# Side-chain swaps in a nanobody against ribosome-binding factor A

Target, ribosome-binding factor A from Myxococcota (possibly one domain of it): MREERDGGHRHLRLQELVLEELQSLLRDDITDPALVDVEIGAVVLSPDYRHARVHFSLRTPLALGHAAGNPATEAALRGSAERALTRATPFLRARLAEAIDMKRVPELRFVFDGVASSG

Starting nanobody: QVQLVESGGGLVQAGGSLRLSCAASGNLADLSIVGWYRQTPGSQRELVATIVIALGDAAGNTNYVDSVKGRFTISGDNAKNTVYLQMSSLKPEDTAVYYCNLIMRYPRDRDAEDYWGQGTQVTVSS

Here is the predicted structure of the unmutated complex.
Amino acid sequence: MREERDGGHRHLRLQELVLEELQSLLRDDITDPALVDVEIGAVVLSPDYRHARVHFSLRTPLALGHAAGNPATEAALRGSAERALTRATPFLRARLAEAIDMKRVPELRFVFDGVASSG
Amino acid sequence: QVQLVESGGGLVQAGGSLRLSCAASGNLADLSIVGWYRQTPGSQRELVATIVIALGDAAGNTNYVDSVKGRFTISGDNAKNTVYLQMSSLKPEDTAVYYCNLIMRYPRDRDAEDYWGQGTQVTVSS
């Protein structure tokens, strides 16, 4: 990642705006039950702003109990979340276009960062 | 409240097949995590296969432990509130009581509900 004073500030600011908007949309506007435990942790915009890697994790609710640490369960939950994020992508991109002043809305690519405890 | 009833167990020769069913009675949540577990005497229950079913995504997302990959298939039928475990190429080591577990999640509550069936015996003879 190349940082210049002007480009670095704008690039970082757009990443922050996209991150904040995606977090808000998942919290407030999306009702897909497969996304209930999804947390967006970071957004990395490509240098040309055409692509955004959207890092997400799954919050491990203690209510899953005996299932929470099992790799097969985590993989199935990951798959469910990834399919739901894919289904939601047109809505997310439309809302980004409305909320943020940018030349074009990036293509979203979701990157799974694992299962995390709530902080 | 939900009750789970497993069925389809029995005695089968090695190399044979069985289909287990887990039928749920009652209202299901918008996100359900169903696991098939098995247990032999003196051991803890171990996960075999899992399916995560969300409203609007009835095909579900599945995963398996290594010992059954390629031999077992978990699937759901939303219309019947039923999850299946198709077991093929059965081995004597697959002999166990098989249990169905249902965890239901609610979107605005972080709570989950956890239900177990009574179990169904699978016996694979050599």

Residues are numbered sequentially along each chain, without an antibody numbering scheme. The site includes a helical face of the target, A72 to R87, met by the nanobody's CDR2 and nearby framework. Target P33 lies against CDR1 and CDR3, while CDR3 and the framework surround target L64 and H66.

All structures and outcomes here come from computation, so any effect on binding is a prediction and has not been measured. Each variant carries two swaps in the nanobody and is compared with the parent, the best design so far.

1. I33->K in CDR1 with L55->F in CDR2 is computed to be strongly unfavorable. In the parent, I33 rests on target L77 and L55 grazes target P33. The variant cannot be placed reliably, so its contacts are unknown, but a charged lysine probably makes a poor partner for leucine.

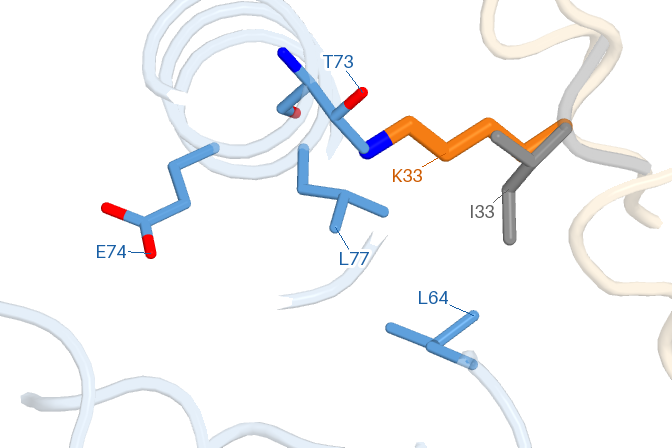
I33->K overlaid on the parent's pose near target L64, T73 and L77, with the old side chain gray, the new one orange and target residues blue. Dashes in these pictures mark polar contacts in a single prediction; the text goes by what most predictions agree on, which may be fewer bonds.

2. The calculation strongly disfavors T50->H with D57->Y, both in CDR2. T50 sits against target A72, and D57 forms salt bridges with target R83 and R87. No dependable complex emerges. Histidine may crowd the helix, and tyrosine gives up the charge that complements the arginines.

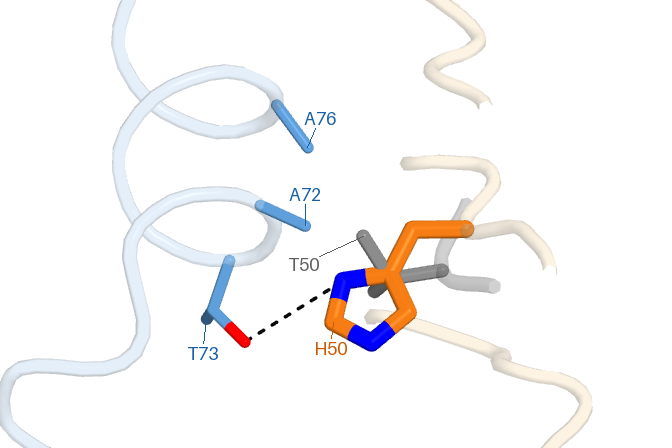
T50->H beside target A72, T73 and A76.

3. Two CDR3 swaps, I103->M and D114->N, are computed to be highly unfavorable. I103 leans on target L64, and D114 hydrogen-bonds to target H66. The binding mode becomes uncertain. Methionine's flexibility or the loss of aspartate's charge could be responsible.

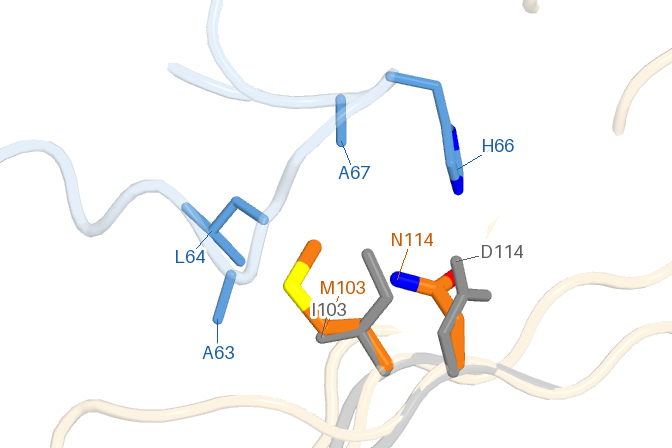
I103->M and D114->N overlaid on the parent's pose near target A63, L64, H66 and A67.

4. A54->R in CDR2 with N101->Y in CDR3 is heavily disfavored by the calculation. A54 just reaches target A34 and S80, while N101 hydrogen-bonds to target H66. Both replacements are much larger and may not fit, though no trustworthy model is available to confirm that.

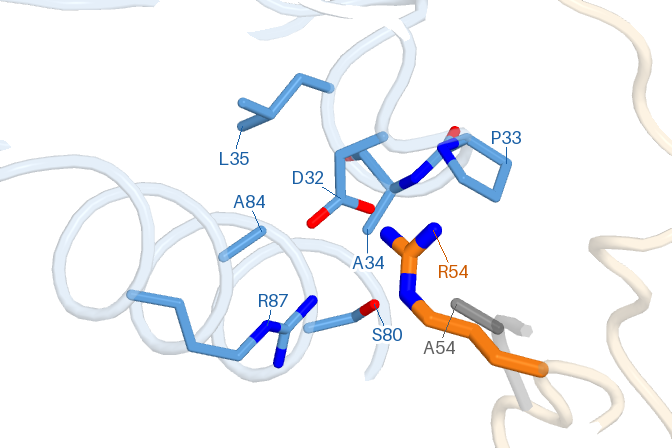
A54->R overlaid on the parent's pose near target A34, S80 and R87.

5. D57->Q in CDR2 with R110->W in CDR3 is computed to be unfavorable. Q57 trades the salt bridges to target R83 and R87 for a hydrogen bond to the backbone of target S80. W110 lies against target R59, removing a close approach of like charges. Nanobody A59 and R108 also gain backbone-mediated hydrogen bonds to target R83 and R27, respectively. The lost charge pairing plausibly outweighs these gains.

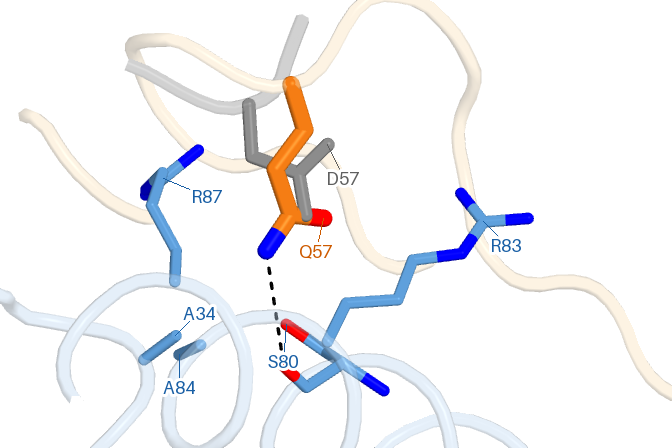
D57->Q beside target S80, R83 and R87.

6. L31->F in CDR1 with G56->N in CDR2 is favored by the calculation. Where L31 only skimmed target P33 and A34, F31 settles against both and reaches target L77. N56 keeps glycine's light touch on target R87 and adds one on target D32, while nanobody D114 loses its hydrogen bond to target H66. An aromatic ring filling out a nonpolar patch is a likely explanation, although neither swap is tested alone. This variant becomes the parent.

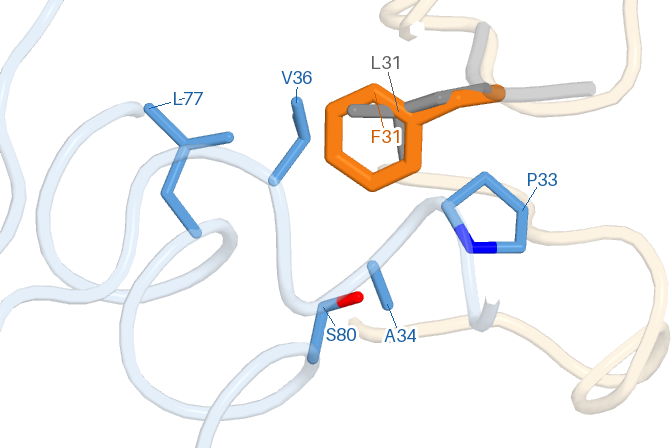
L31->F beside target P33, A34 and L77.

7. Reverting N56->G while making Y106->R in CDR3 is computed to be very unfavorable. Position 56 loses its faint contact with target D32 and still brushes target R87. Neither residue at 106 touches the target consistently. These contacts do not explain so large a drop.

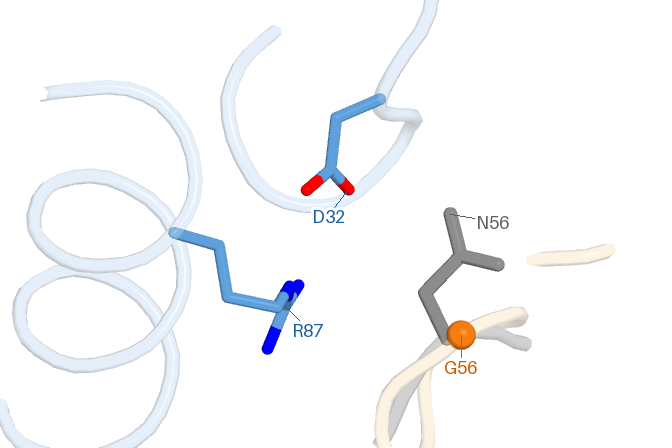
N56->G beside target D32 and R87.

8. D30->E in CDR1 with V52->I in CDR2 is sharply disfavored by the calculation. D30 is at the margin of target P33, whereas V52 nestles among target A76, L77 and S80. The variant has no reliable placement. Each swap adds just one carbon, which could be too much if valine already fills its space.

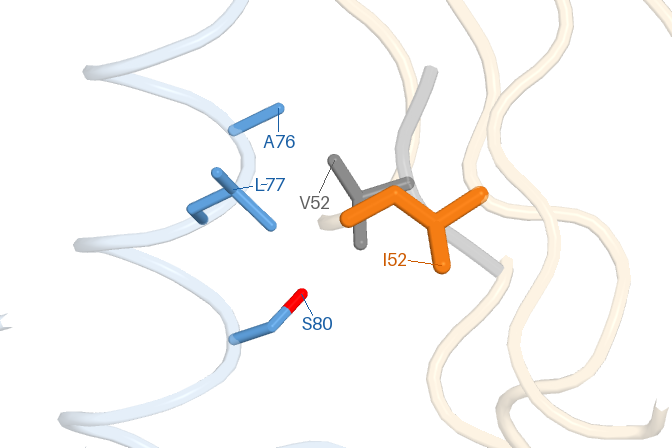
V52->I beside target A76, L77 and S80.

9. V52->P with D114->E is computed to be strongly unfavorable, and leaves the complex poorly defined. Proline could distort the backbone that presents position 52 to target A76, L77 and S80. Glutamate keeps the charge of D114, which only grazes target H66 in this parent, but holds it farther out.

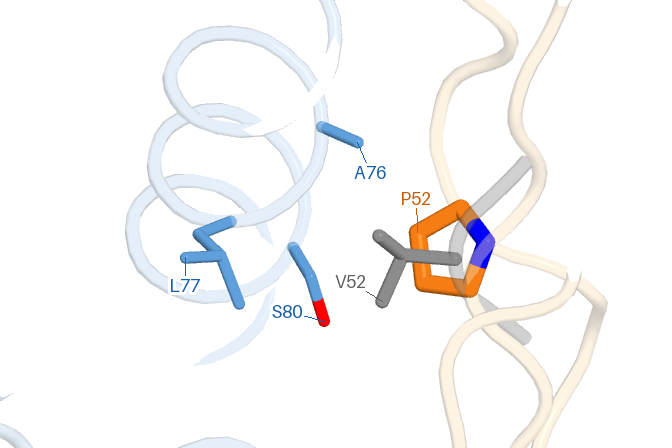
V52->P beside target A76, L77 and S80.

10. The calculation heavily disfavors A54->M with N101->R. No convincing pose is found. As in variant 4, long side chains replace both the alanine near target A34 and S80 and the asparagine bonded to target H66, suggesting limited room at one position or both.

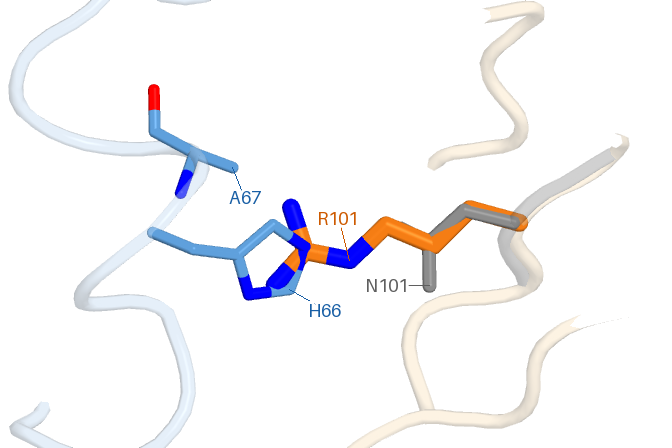
N101->R overlaid on the parent's pose near target H66 and A67.

11. R105->P with P107->Q, both in CDR3, is computed to be highly unfavorable. R105 forms a salt bridge with target D37 and touches target P61, while P107 rests on target P33 and V36. The new arrangement is uncertain, but proline cannot supply that salt bridge, and relocating a proline may reshape the loop.

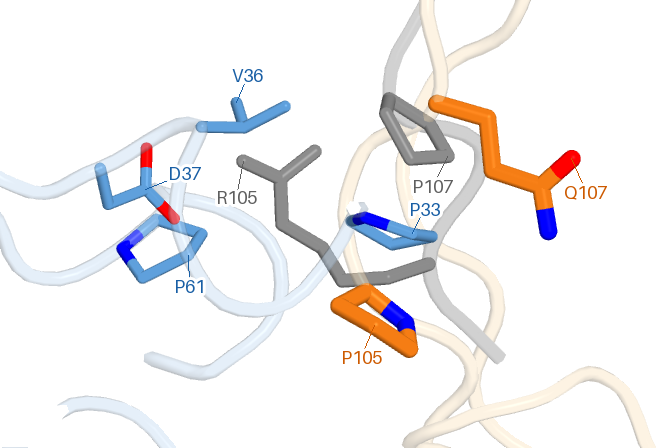
R105->P and P107->Q beside target P33, V36, D37 and P61.

12. D57->Y with I103->V is strongly disfavored by the calculation, with no credible docked structure. Tyrosine again removes the charge facing target R83 and R87. Valine shortens a side chain that contacts target L64 and H66, possibly leaving a gap.

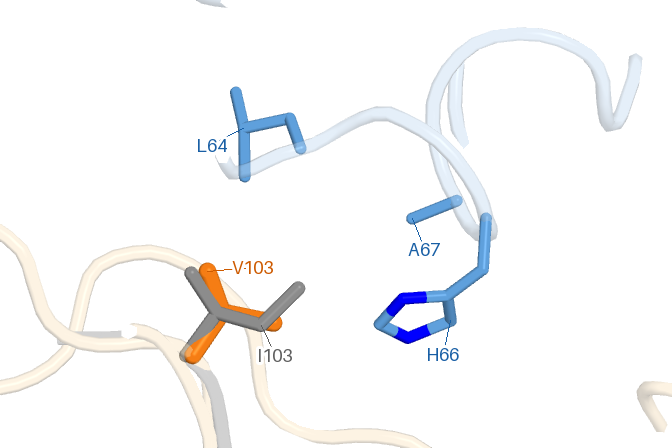
I103->V overlaid on the parent's pose near target L64, H66 and A67.

13. L55->V in CDR2 with P107->G in CDR3 is computed to be favorable. V55 sits against target P33, which leucine only grazed. G107 gives up proline's contact with target P33 and retains a light one with target V36, and nanobody D114 regains its hydrogen bond to target H66. A compact valine and a more flexible CDR3 may let the loops seat better, though their contributions cannot be separated. This is the new parent, with F31 and N56 retained.

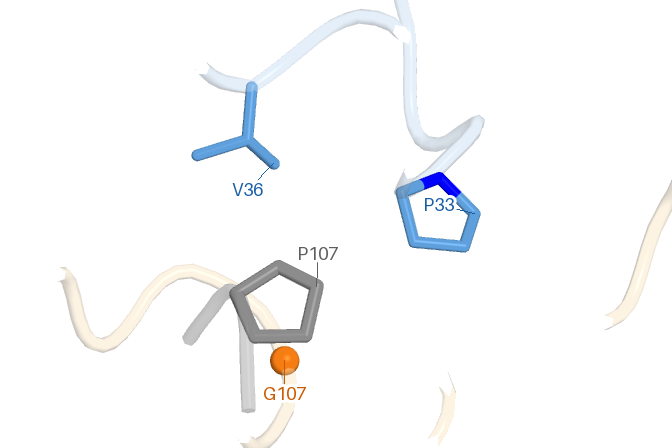
P107->G beside target P33 and V36.

14. The calculation disfavors the CDR3 pair M104->Q and R108->G. Position 104 has no persistent target contact before or after. R108 hydrogen-bonds to the backbone of target I30 and lies along target V36, and glycine does neither. That loss is the likelier cause, despite a gained contact between nanobody Y37 and target H66.

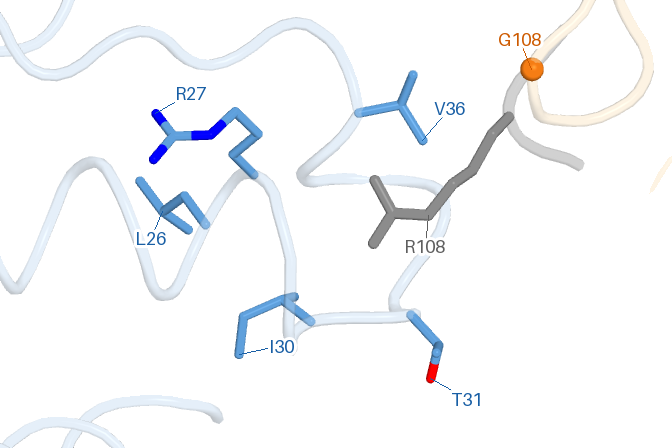
R108->G beside target R27, I30 and V36.

15. D30->S with V52->R is computed to be very unfavorable. In this parent D30 lies against target P33, and V52 still meets target A76, L77 and S80. The variant's pose is unresolved, but a long, charged arginine seems ill suited to that snug, largely nonpolar spot.

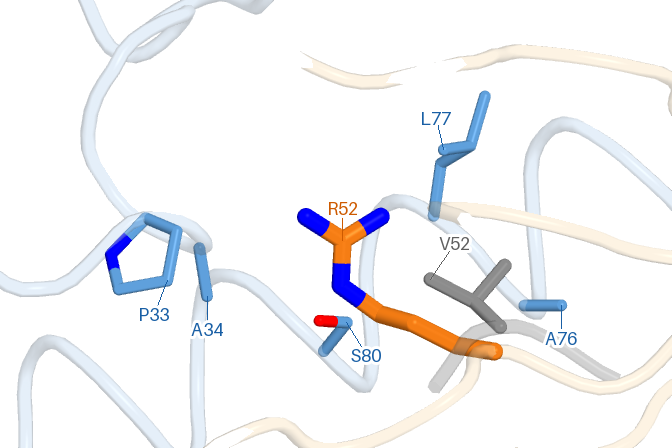
V52->R overlaid on the parent's pose near target A76, L77 and S80.

16. D30->H with N56->S is sharply disfavored by the calculation. D30 contacts target P33, and N56 lightly touches target D32, P33 and R87. The variant cannot be positioned with confidence, and these modest contacts offer no clear reason.

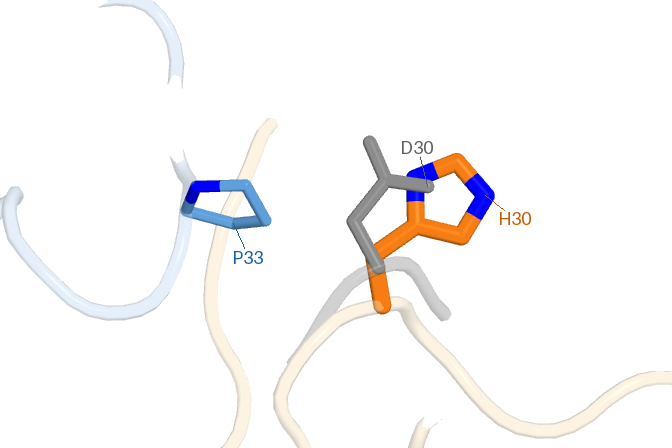
D30->H overlaid on the parent's pose near target P33.

17. N56->R with N101->Y is computed to be strongly unfavorable and yields no dependable structure. Arginine would bring positive charge near target R87, though also near the acidic target D32. Tyrosine again displaces the small amide that hydrogen-bonds to target H66.

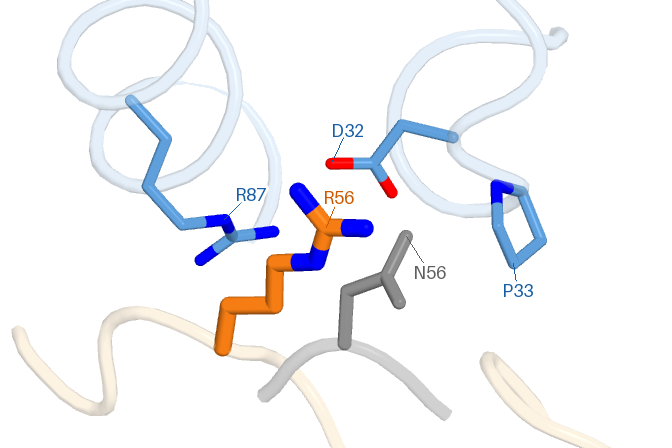
N56->R overlaid on the parent's pose near target D32, P33 and R87.

18. The calculation heavily disfavors I33->R with V52->I, and the binding mode is again unclear. I33 contacts target L64 and L77 in this parent, so arginine would put charge between leucines. Isoleucine at 52 may crowd target A76, L77 and S80.

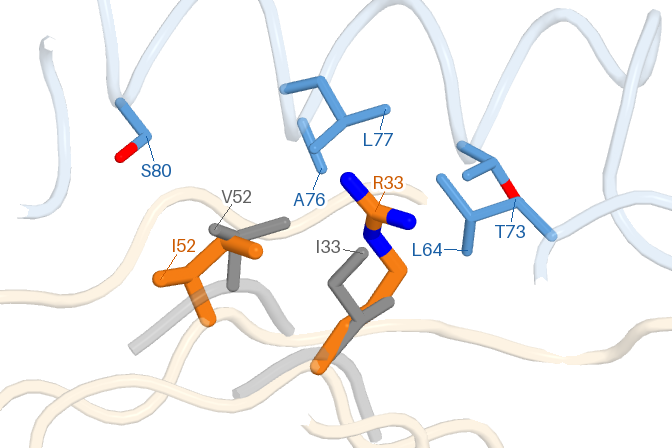
V52->I and I33->R overlaid on the parent's pose near target L64, A76, L77 and S80.

The best design overall is variant 13, which carries L31->F, L55->V, G56->N and P107->G. It is computed to be favorable relative to the start, with moderate confidence in the predicted interface.

Final nanobody: QVQLVESGGGLVQAGGSLRLSCAASGNLADFSIVGWYRQTPGSQRELVATIVIAVNDAAGNTNYVDSVKGRFTISGDNAKNTVYLQMSSLKPEDTAVYYCNLIMRYGRDRDAEDYWGQGTQVTVSS

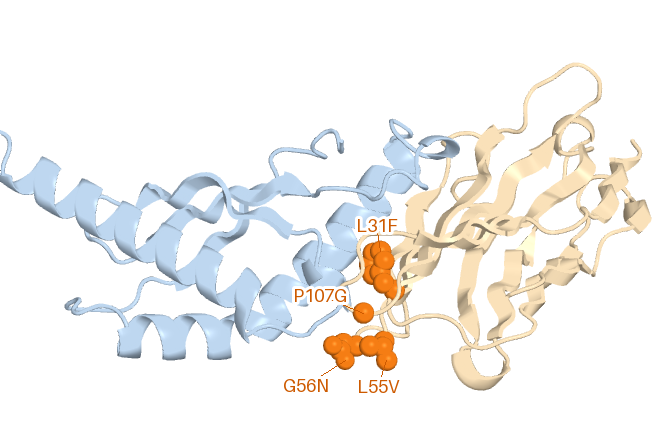
The whole final complex, with the target pale blue, the nanobody pale orange and the side chains that differ from the start as orange spheres.

What this target wants from a binder has to be inferred from paired swaps. The predictions favor a closely fitted nonpolar center: aromatic F31 over target P33, A34 and L77, compact V55 against target P33, and V52 against target A76, L77 and S80. Branched, hydrophobic I33 and I103 cover target L64, and small T50 meets target A72 and T73.

Around that center, the predictions favor matched polar partners. Acidic D57 pairs with target R83 and R87, basic R105 pairs with target D37, and R108 reaches the backbone of target I30. Short, polar N101 and D114 hydrogen-bond to target H66. D30, N56 and G107 belong to the best combination, though their individual roles are less clear.

The calculations argue against positive charge at nanobody position 33, bulk at 50, 54 or 101, replacing V52 even with isoleucine, and removing the charged side chains at 57, 105 or 108.